Biochemist: A leucine near the end of the target chain lies against both binder helices. The target is a BTB domain-containing protein from Panagrolaimus davidi.

Target sequence: MDISDVSLCVGGEEIKAHKLILYLHSPCLAAMIKQDDWETAGTTKIDIEGFAPLTVQKALEFMYTESIAQVDELQVDQMMELSRFATMFSISDLKDFVNNQIINAVNTATACQLANLSMEYNEDAIHTTALEFITKNLQAIKLDESFEKLSGENAKAILRML

Starting binder: MRRKVEEALKIYDDISRRYRKLISKYEELDDDDDDDDDELSEELEEIGEPKEIMSRALKAAIRIVAEEEEEEEERRRQ

The two are predicted to dock like this:
């Protein structure tokens, strides 16, 4: 019987979950649960701001199953947002899982956007991986349409590496 | 070619430094004082266009370096 006892309110949506699962995976979410009135029998509601519902759904999938089905089909910005969610709510296993998927899947179509996002989010390992990929694959990178999205700061860094 | 790349990097660094100084001024202002924000926003816009132009120039420089590496590698294979 999967009777939920907590709702994550995300962008006007309610995503039902179980307090125990959140408690086991996130010190930050556990602290929010502890503010619940122990004498009240109702479902706890937690507001999640700054994240898309899909991100929260994928984070929950990981908390329940320790994996994310078809993670390789997520777009770069979706994976980086999931990494940001894991950081904000201190879900270290999710962080390691997602960042390893990002690093292992860097390709010509994703490297420039990853360089931009990883620099913005201070993700040093992803950033280094993206810049190394770009410098080692310049012939393909210069022809890919995503190259025009590369930031000036990353372009400067690449020029100094060449 | 490398001289032109170095000049572009210096120009980009100068523009970026000026932009960071403006952002620092914005952070020093009281968030409740909207009149100062209008003047600062105009200064940021004035610097933003050259910064974007130089960003495109740096990417063009990367393409040029990539072409030079391709031509040099081809000569080594002959």
């Amino acid at each position: 019987m999967d009777i939920s006892d907590v709702s994550l309110c995300v962008g006007g949506e309610e995503i039902k979950a179980h307090k125990l699962i959140l408690y086991l995976h996130s010190p930050c979410l556990a602290a929010m649960i502890k503010q619940d009135d122990w004498e009240t029998a109702g479902t706890t509601k937690i507001d999640i701001e700054g994240f898309a519902p899909l991100t929260v759904q994928k984070a929950l999938e990981f908390m329940y199953t320790e994996s994310i089905a078809q993670v390789d089909e997520l777009q770069v910005d979706q994976m980086m947002e999931l990494s940001r969610f894991a950081t904000m709510f201190s879900i270290s296993d999710l962080k390691d899982f997602v960042n390893n998927q990002i690093i292992n899947a860097v390709n010509t179509a994703t490297a420039c956007q990853l360089a931009n996002l990883s620099m913005e989010y201070n993700e040093d390992a992803i950033h280094t991986t993206a810049l190394e990929f770009i410098t080692k694959n310049l012939q393909a990178i210069k022809l890919d349409e995503s190259f025009e999205k590369l930031s000036g700061e990353n372009a400067k860094a690449i020029l100094r590496m060449l | 070619m490398r001289r032109k790349v170095e000049e572009a990097l210096k120009i980009y660094d100068d523009i970026s430094r000026r932009y960071r100084k403006l952002i620092s001024k914005y952070e020093e202002l009281d968030d409740d004082d909207d009149d100062d924000d209008d003047e600062l926003s105009e200064e940021l816009e004035e610097i933003g266009e050259p910064k974007e132009i130089m960003s495109r120039a740096l990417k063009a420089a990367i393409r040029i370096v990539a072409e030079e590496e391709e031509e040099e590698e081809e000569r080594r294979r002959q």

That leucine is Leu159. The binder ends at residue 78, so higher numbers always belong to the target. What is our evidence?

Structural biologist: Every structure and outcome here is computed, not measured. Each variant is compared with the parent sequence, the best design so far.

Biochemist: Take tyrosine 12 to phenylalanine with serine 16 to alanine. In the first helix, Tyr12 rests on Gly152 and Glu153 and hydrogen-bonds to the Glu153 backbone; Ser16 grazes Glu153. What is the predicted consequence for target engagement?

Structural biologist: Probably weaker engagement, with no reliable pose. Both replacements remove a hydroxyl near Glu153, and either could be responsible.

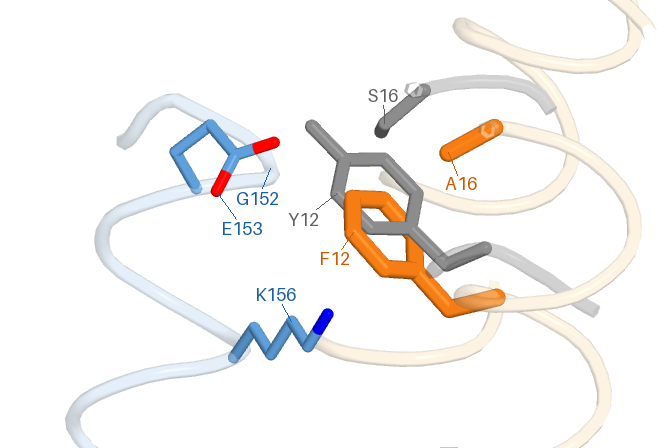
Tyrosine 12 to phenylalanine and serine 16 to alanine near Gly152, Glu153 and Lys156, with old side chains gray, new ones orange and target residues blue. Only one of the repeated predictions is pictured each time, with dashes for its possible hydrogen bonds; only those that persist from model to model count as bonds in the text.

Biochemist: Would you expect aspartate 13 to threonine, leucine 58 to tryptophan and valine 65 to methionine to destabilise the complex? Asp13 forms salt bridges with Lys156 and Arg160. In the second helix, Leu58 contacts Lys156 and Leu159, and Val65 contacts Leu162.

Structural biologist: Yes, it is likely much destabilised, and the binder's placement becomes uncertain. Lost charge pairing and added bulk are both plausible causes.

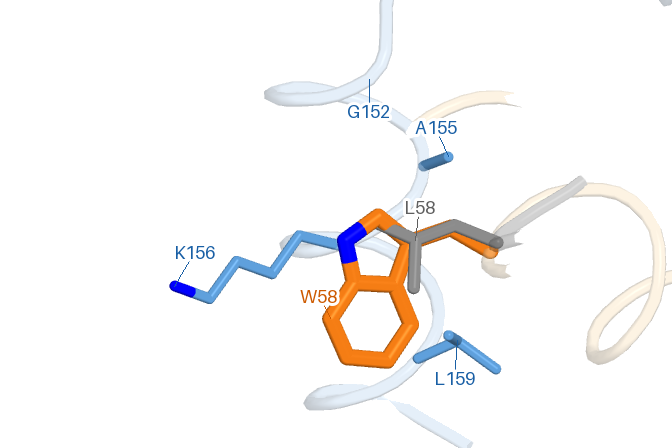
Leucine 58 to tryptophan beside Gly152, Ala155, Lys156 and Leu159.

Biochemist: Consider leucine 58 to alanine, alanine 61 to asparagine and isoleucine 62 to proline. All three touch Leu159, and Ile62 also meets Phe147, Ala155 and Ile158. Is this variant expected to bind less well?

Structural biologist: Yes, far weaker binding is predicted, without a dependable pose. Together they reduce nonpolar surface and put a proline inside a helix; their shares cannot be separated.

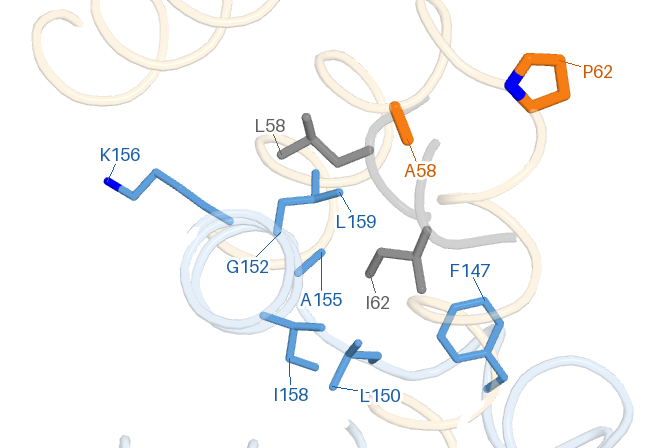
Isoleucine 62 to proline and leucine 58 to alanine, overlaid on the parent's pose near Phe147, Ala155, Ile158 and Leu159.

Biochemist: Would tyrosine 12 to phenylalanine alone, at Gly152 and Glu153, be predicted to bind less well than the parent sequence?

Structural biologist: No, it is predicted to bind better, and we carry it forward. Phe12 loses the hydrogen bond but keeps both neighbours and adds Lys156. The ring apparently matters more than its hydroxyl, which casts suspicion on Ala16 in the earlier pair.

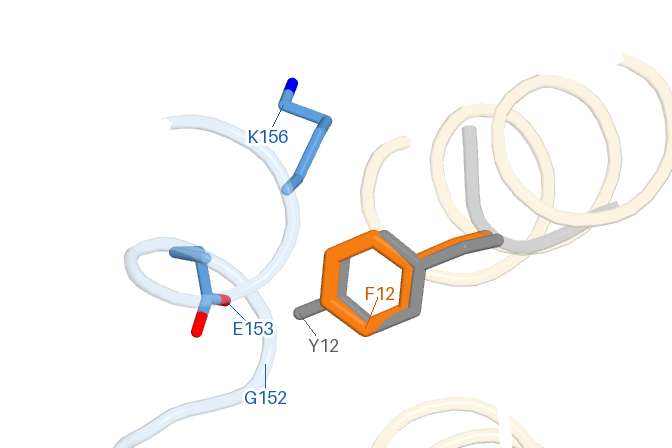
Tyrosine 12 to phenylalanine against Gly152, Glu153 and Lys156.

Biochemist: What would you expect from glutamate 6 to lysine with glutamate 70 to isoleucine? Glu6 brushes Arg160; Glu70 lies against Gln139 and pairs with Lys142.

Structural biologist: Weaker binding is expected. Lys6 makes no lasting contact, and Ile70 keeps only Gln139, while Glu67 takes over the bridge to Lys142. Removing acids near basic target residues may be the cost.

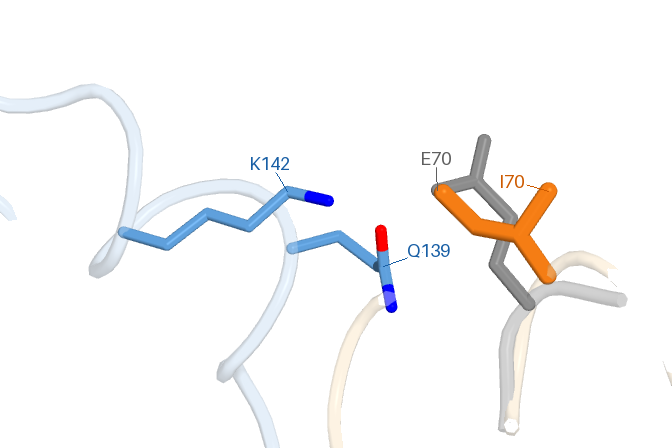
Glutamate 70 to isoleucine beside Gln139 and Lys142.

Biochemist: Is leucine 58 to serine, against Lys156 and Leu159, a predicted gain-of-affinity replacement?

Structural biologist: No, predicted affinity falls sharply, and no convincing pose remains. A small polar side chain presumably cannot cover Leu159 and the hydrocarbon stem of Lys156 as leucine does.

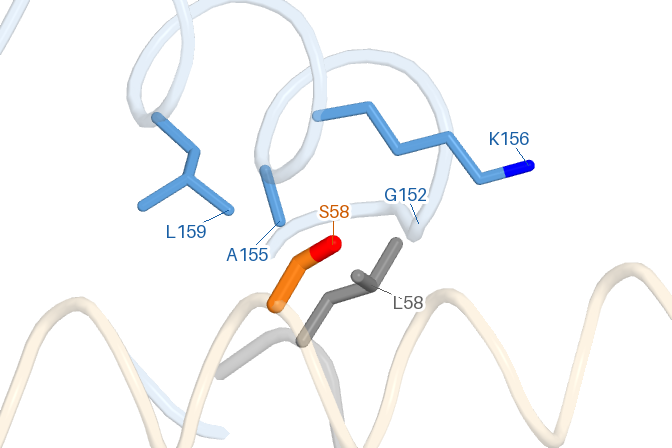
Leucine 58 to serine near Gly152, Ala155, Lys156 and Leu159.

Biochemist: Predict the effect of alanine 61 to leucine with glutamate 67 to aspartate. Ala61 touches Leu159, and Glu67 only skims Lys142.

Structural biologist: Probably stronger engagement, and both enter the parent sequence. Leu61 still meets Leu159, and Asp67 forms a salt bridge with Lys142. Fuller nonpolar coverage, a better-placed charge or both could explain it.

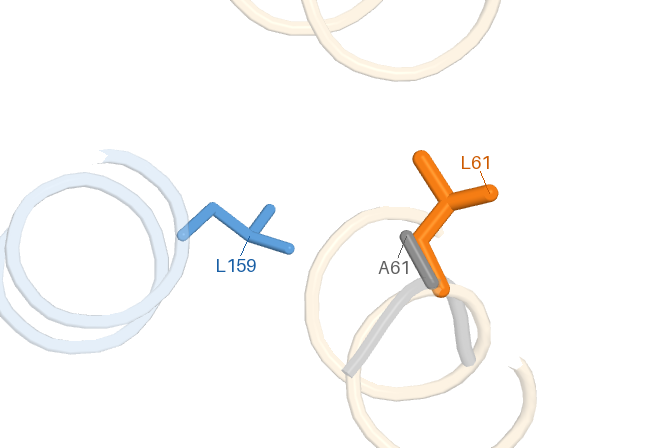
Alanine 61 to leucine beside Leu159.

Biochemist: Would leucine 9 to isoleucine, serine 16 to alanine and isoleucine 62 to valine destabilise the complex? Leu9 contacts Lys156, Leu159 and Arg160. Ser16 now hydrogen-bonds to Glu153, and Ile62 reaches Leu138 too.

Structural biologist: Yes, it is likely greatly destabilised. Ile9 keeps leucine's partners, but Ala16 loses the hydrogen bond, Val62 misses Ala155 and Ile158, and Phe12 leaves Lys156. I suspect the two shortened side chains, though neither is isolated.

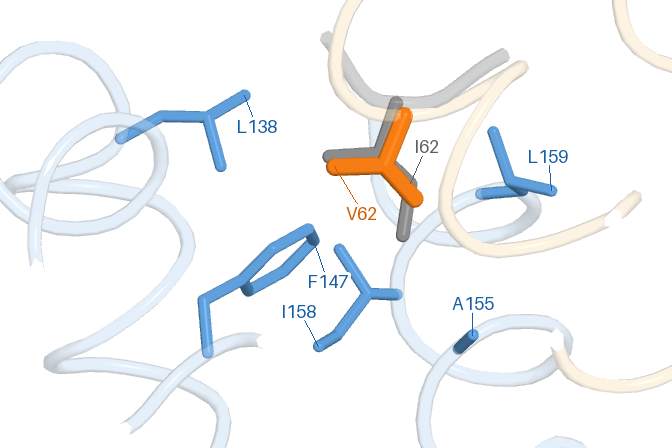
Isoleucine 62 to valine among Leu138, Phe147, Ala155, Ile158 and Leu159.

Biochemist: Is serine 16 to glycine alone, at the hydrogen bond to Glu153, expected to bind less well?

Structural biologist: Yes, much weaker binding is predicted. Gly16 has no stable contact, and Phe12 comes away from Gly152, Glu153 and Lys156, despite new contacts from Arg2 and Leu58. The hydroxyl, absent in alanine too, may help seat this helix; glycine could also loosen it.

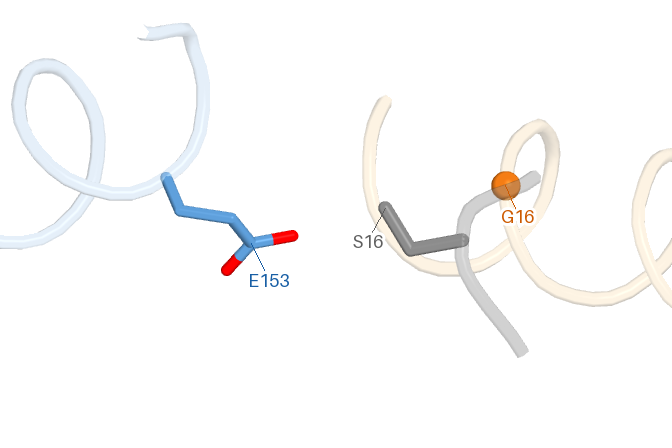
Serine 16 to glycine opposite Glu153.

Biochemist: Would leucine 58 to tryptophan with leucine 61 to tyrosine be predicted to bind less well? Both leucines touch Leu159, and Leu58 also meets Ala155 and Lys156.

Structural biologist: Yes, far less well by prediction, with no trustworthy pose. Two large rings may crowd the surface around Leu159.

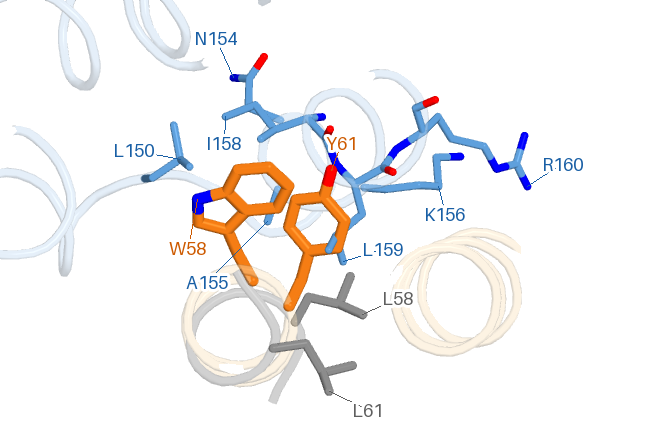
Leucine 58 to tryptophan and leucine 61 to tyrosine, overlaid on the parent's pose near Ala155, Lys156 and Leu159.

Biochemist: What would you expect from leucine 9 to isoleucine, arginine 20 to lysine and isoleucine 62 to tyrosine? Leu9 spans Lys156, Leu159 and Arg160, Arg20 grazes Glu153, and Ile62 occupies the hydrophobic patch by Phe147.

Structural biologist: Much weaker binding is expected, and the pose is unresolved. Tyr62 is my suspect, being bulky and polar-tipped among nonpolar neighbours, but the other replacements could contribute.

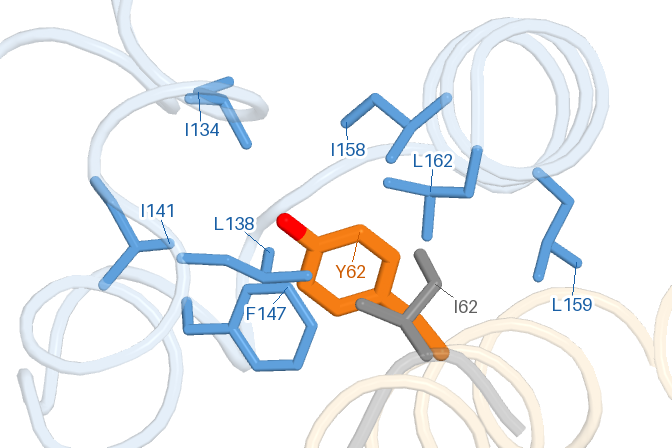
Isoleucine 62 to tyrosine, overlaid on the parent's pose among Leu138, Phe147, Ile158 and Leu159.

Biochemist: Do valine 5 to isoleucine, glutamate 73 to alanine and glutamate 74 to arginine raise predicted affinity? Val5 touches Leu159; neither glutamate engages the target.

Structural biologist: Yes, predicted affinity improves, and all three are kept. Ile5 stays on Leu159, perhaps covering it better. Ala73 and Arg74 make no lasting contact, though indirect effects remain possible.

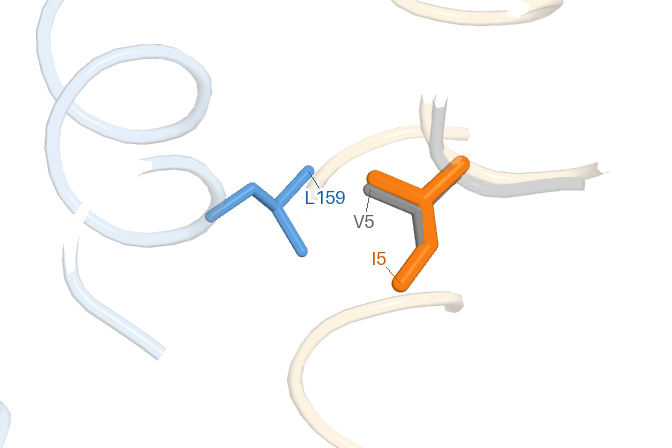
Valine 5 to isoleucine against Leu159.

Biochemist: Predict the consequence of isoleucine 62 to phenylalanine, amid Phe147, Ala155, Ile158 and Leu159.

Structural biologist: Probably far weaker engagement, with no credible pose. Being hydrophobic seems insufficient here. Alongside the proline, valine and tyrosine variants, this suggests a pocket that suits isoleucine's size and shape.

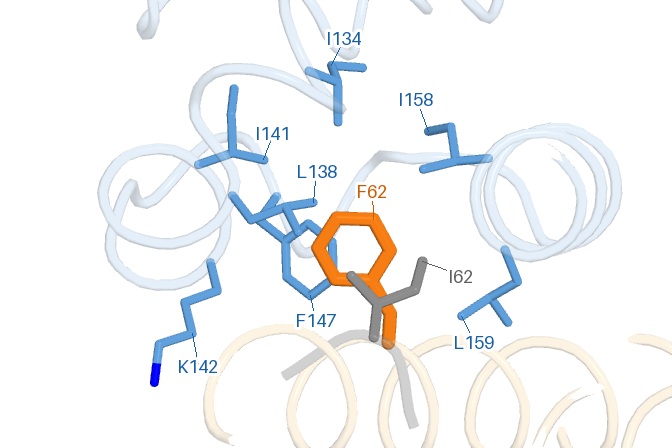
Isoleucine 62 to phenylalanine among Leu138, Phe147, Ile158 and Leu159.

Biochemist: Would glutamate 70 to arginine with arginine 77 to histidine destabilise the complex? Glu70 contacts Gln139 and bridges to Lys142, while Arg77 has no regular partner.

Structural biologist: No, stability likely stays about the same, so the parent sequence stands. Arg70 keeps Gln139 but brings positive charge near Lys142, and His77 remains unengaged. The Glu70 bridge seems dispensable, perhaps because Asp67 also pairs with that lysine.

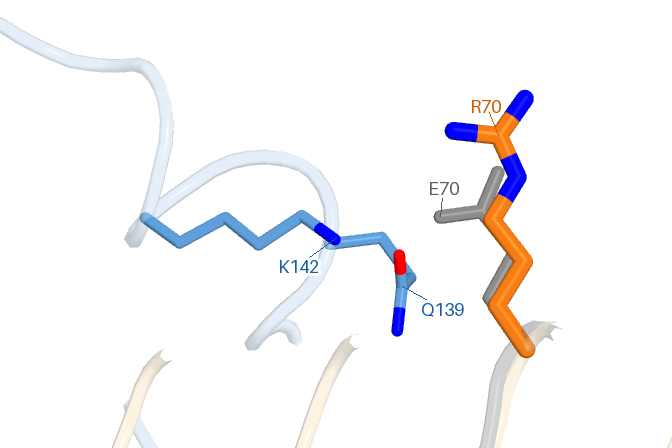
Glutamate 70 to arginine beside Gln139 and Lys142.

Biochemist: Is aspartate 13 to tryptophan with alanine 66 to leucine expected to bind less well? Asp13 pairs with Lys156 and Arg160; Ala66 sits against Leu138, its backbone hydrogen-bonded to Gln139.

Structural biologist: Yes, far weaker binding is predicted, and the placement is uncertain. Losing the acid could hurt, as could enlarging a closely fitted alanine.

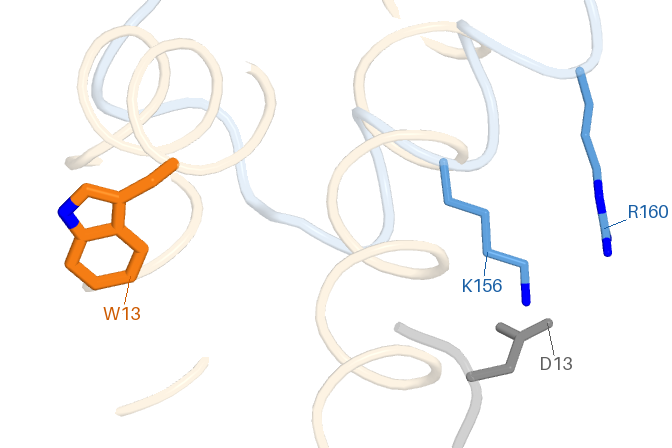
Aspartate 13 to tryptophan, overlaid on the parent's pose near Lys156 and Arg160.

Biochemist: Would leucine 9 to isoleucine with glutamate 49 to arginine be predicted to bind less well? Leu9 currently touches Lys156 and Leu159; Glu49 has no steady partner on the target.

Structural biologist: No, it is predicted to bind better, and becomes the parent sequence. Ile9 trades Leu159 for Arg160, which now pairs with Glu6 instead of Asp13. Phe12 loses Lys156, and Arg49 stays unengaged. These contacts do not clearly explain the gain, but Ile9 now looks an unlikely culprit in the earlier variants.

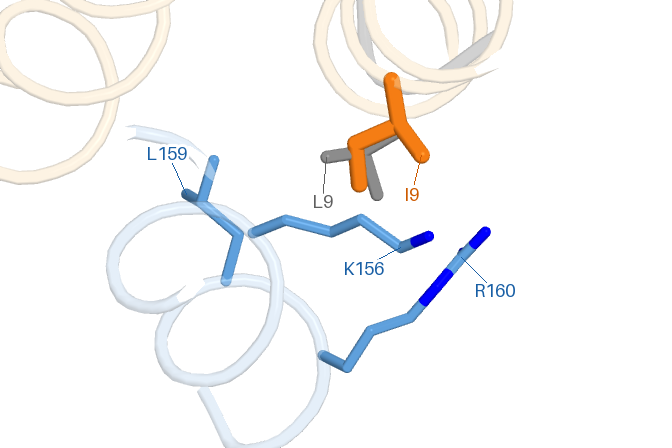
Leucine 9 to isoleucine near Lys156, Leu159 and Arg160.

Biochemist: What would you expect from aspartate 13 to proline, where Asp13 leans on Lys156 and pairs with it?

Structural biologist: Much weaker binding is expected, with no reliable pose. Like threonine and tryptophan, proline removes the charge, and it probably distorts the helix as well.

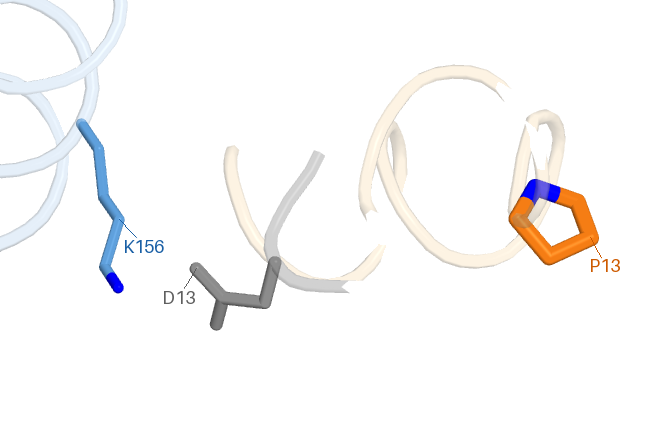
Aspartate 13 to proline, overlaid on the parent's pose beside Lys156.

Biochemist: Do lysine 59 to valine and isoleucine 64 to arginine raise predicted affinity? Lys59 contacts Phe147, Glu148 and Leu150, hydrogen-bonding to the backbones of the latter two. Ile64 makes no persistent target contact.

Structural biologist: Yes, predicted affinity improves, and both are kept. Val59 retains Phe147 and Glu148, while Arg56 takes over the backbone hydrogen bonds and Ser55 adds one to Gly152. Glu70 leaves Gln139, and Arg64 stays unengaged. The shorter valine may make room for Arg56, but neither replacement is isolated.

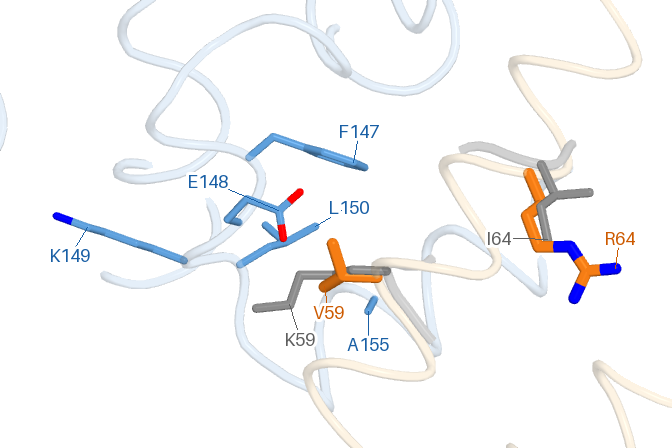
Lysine 59 to valine and isoleucine 64 to arginine, with Phe147, Glu148 and Leu150 shown.

Biochemist: Which design is best overall?

Structural biologist: That last variant, which has a confidently modelled interface and is predicted to bind far better than the starting binder.

Final binder: MRRKIEEAIKIFDDISRRYRKLISKYEELDDDDDDDDDELSEELEEIGRPKEIMSRALVALIRRVADEEEEEARRRRQ

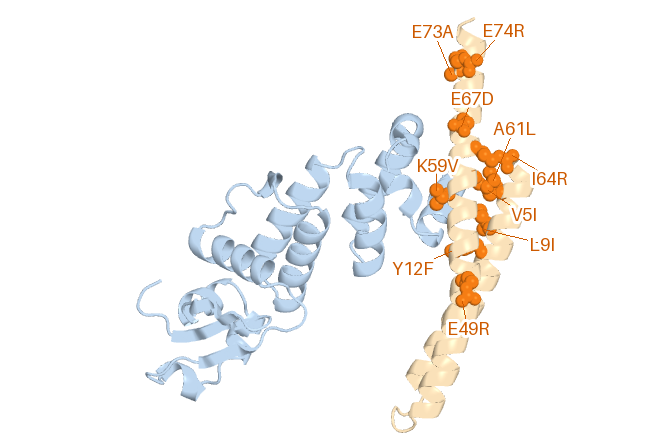
The final complex, with the target pale blue, the binder pale orange and side chains that differ from the start as orange spheres.

Biochemist: What does this target want from a binder?

Structural biologist: The predictions favor a closely fitted aliphatic core. Ile62 sits among Leu138, Phe147, Ala155, Ile158 and Leu159, while Ile5, Leu58 and Leu61 also cover Leu159. Val59, Val65 and Ala66 extend that surface, Ile9 lies along Lys156 and Arg160, and Phe12 rests on Gly152 and Glu153.

Around the core, they favor acids facing basic target residues: Asp13 at Lys156, Glu6 at Arg160 and Asp67 at Lys142, with position 70 more tolerant. Binder residues Lys51 and Arg63 pair with Glu153 and Glu148, and Ser55 and Arg56 hydrogen-bond to the target's backbone. Ser16 is worth keeping, although it is not among the final model's contacts.

They disfavor aromatic rings or smaller side chains at 58 and 62, losing the acid at 13 or the hydroxyl at 16, and proline within either helix.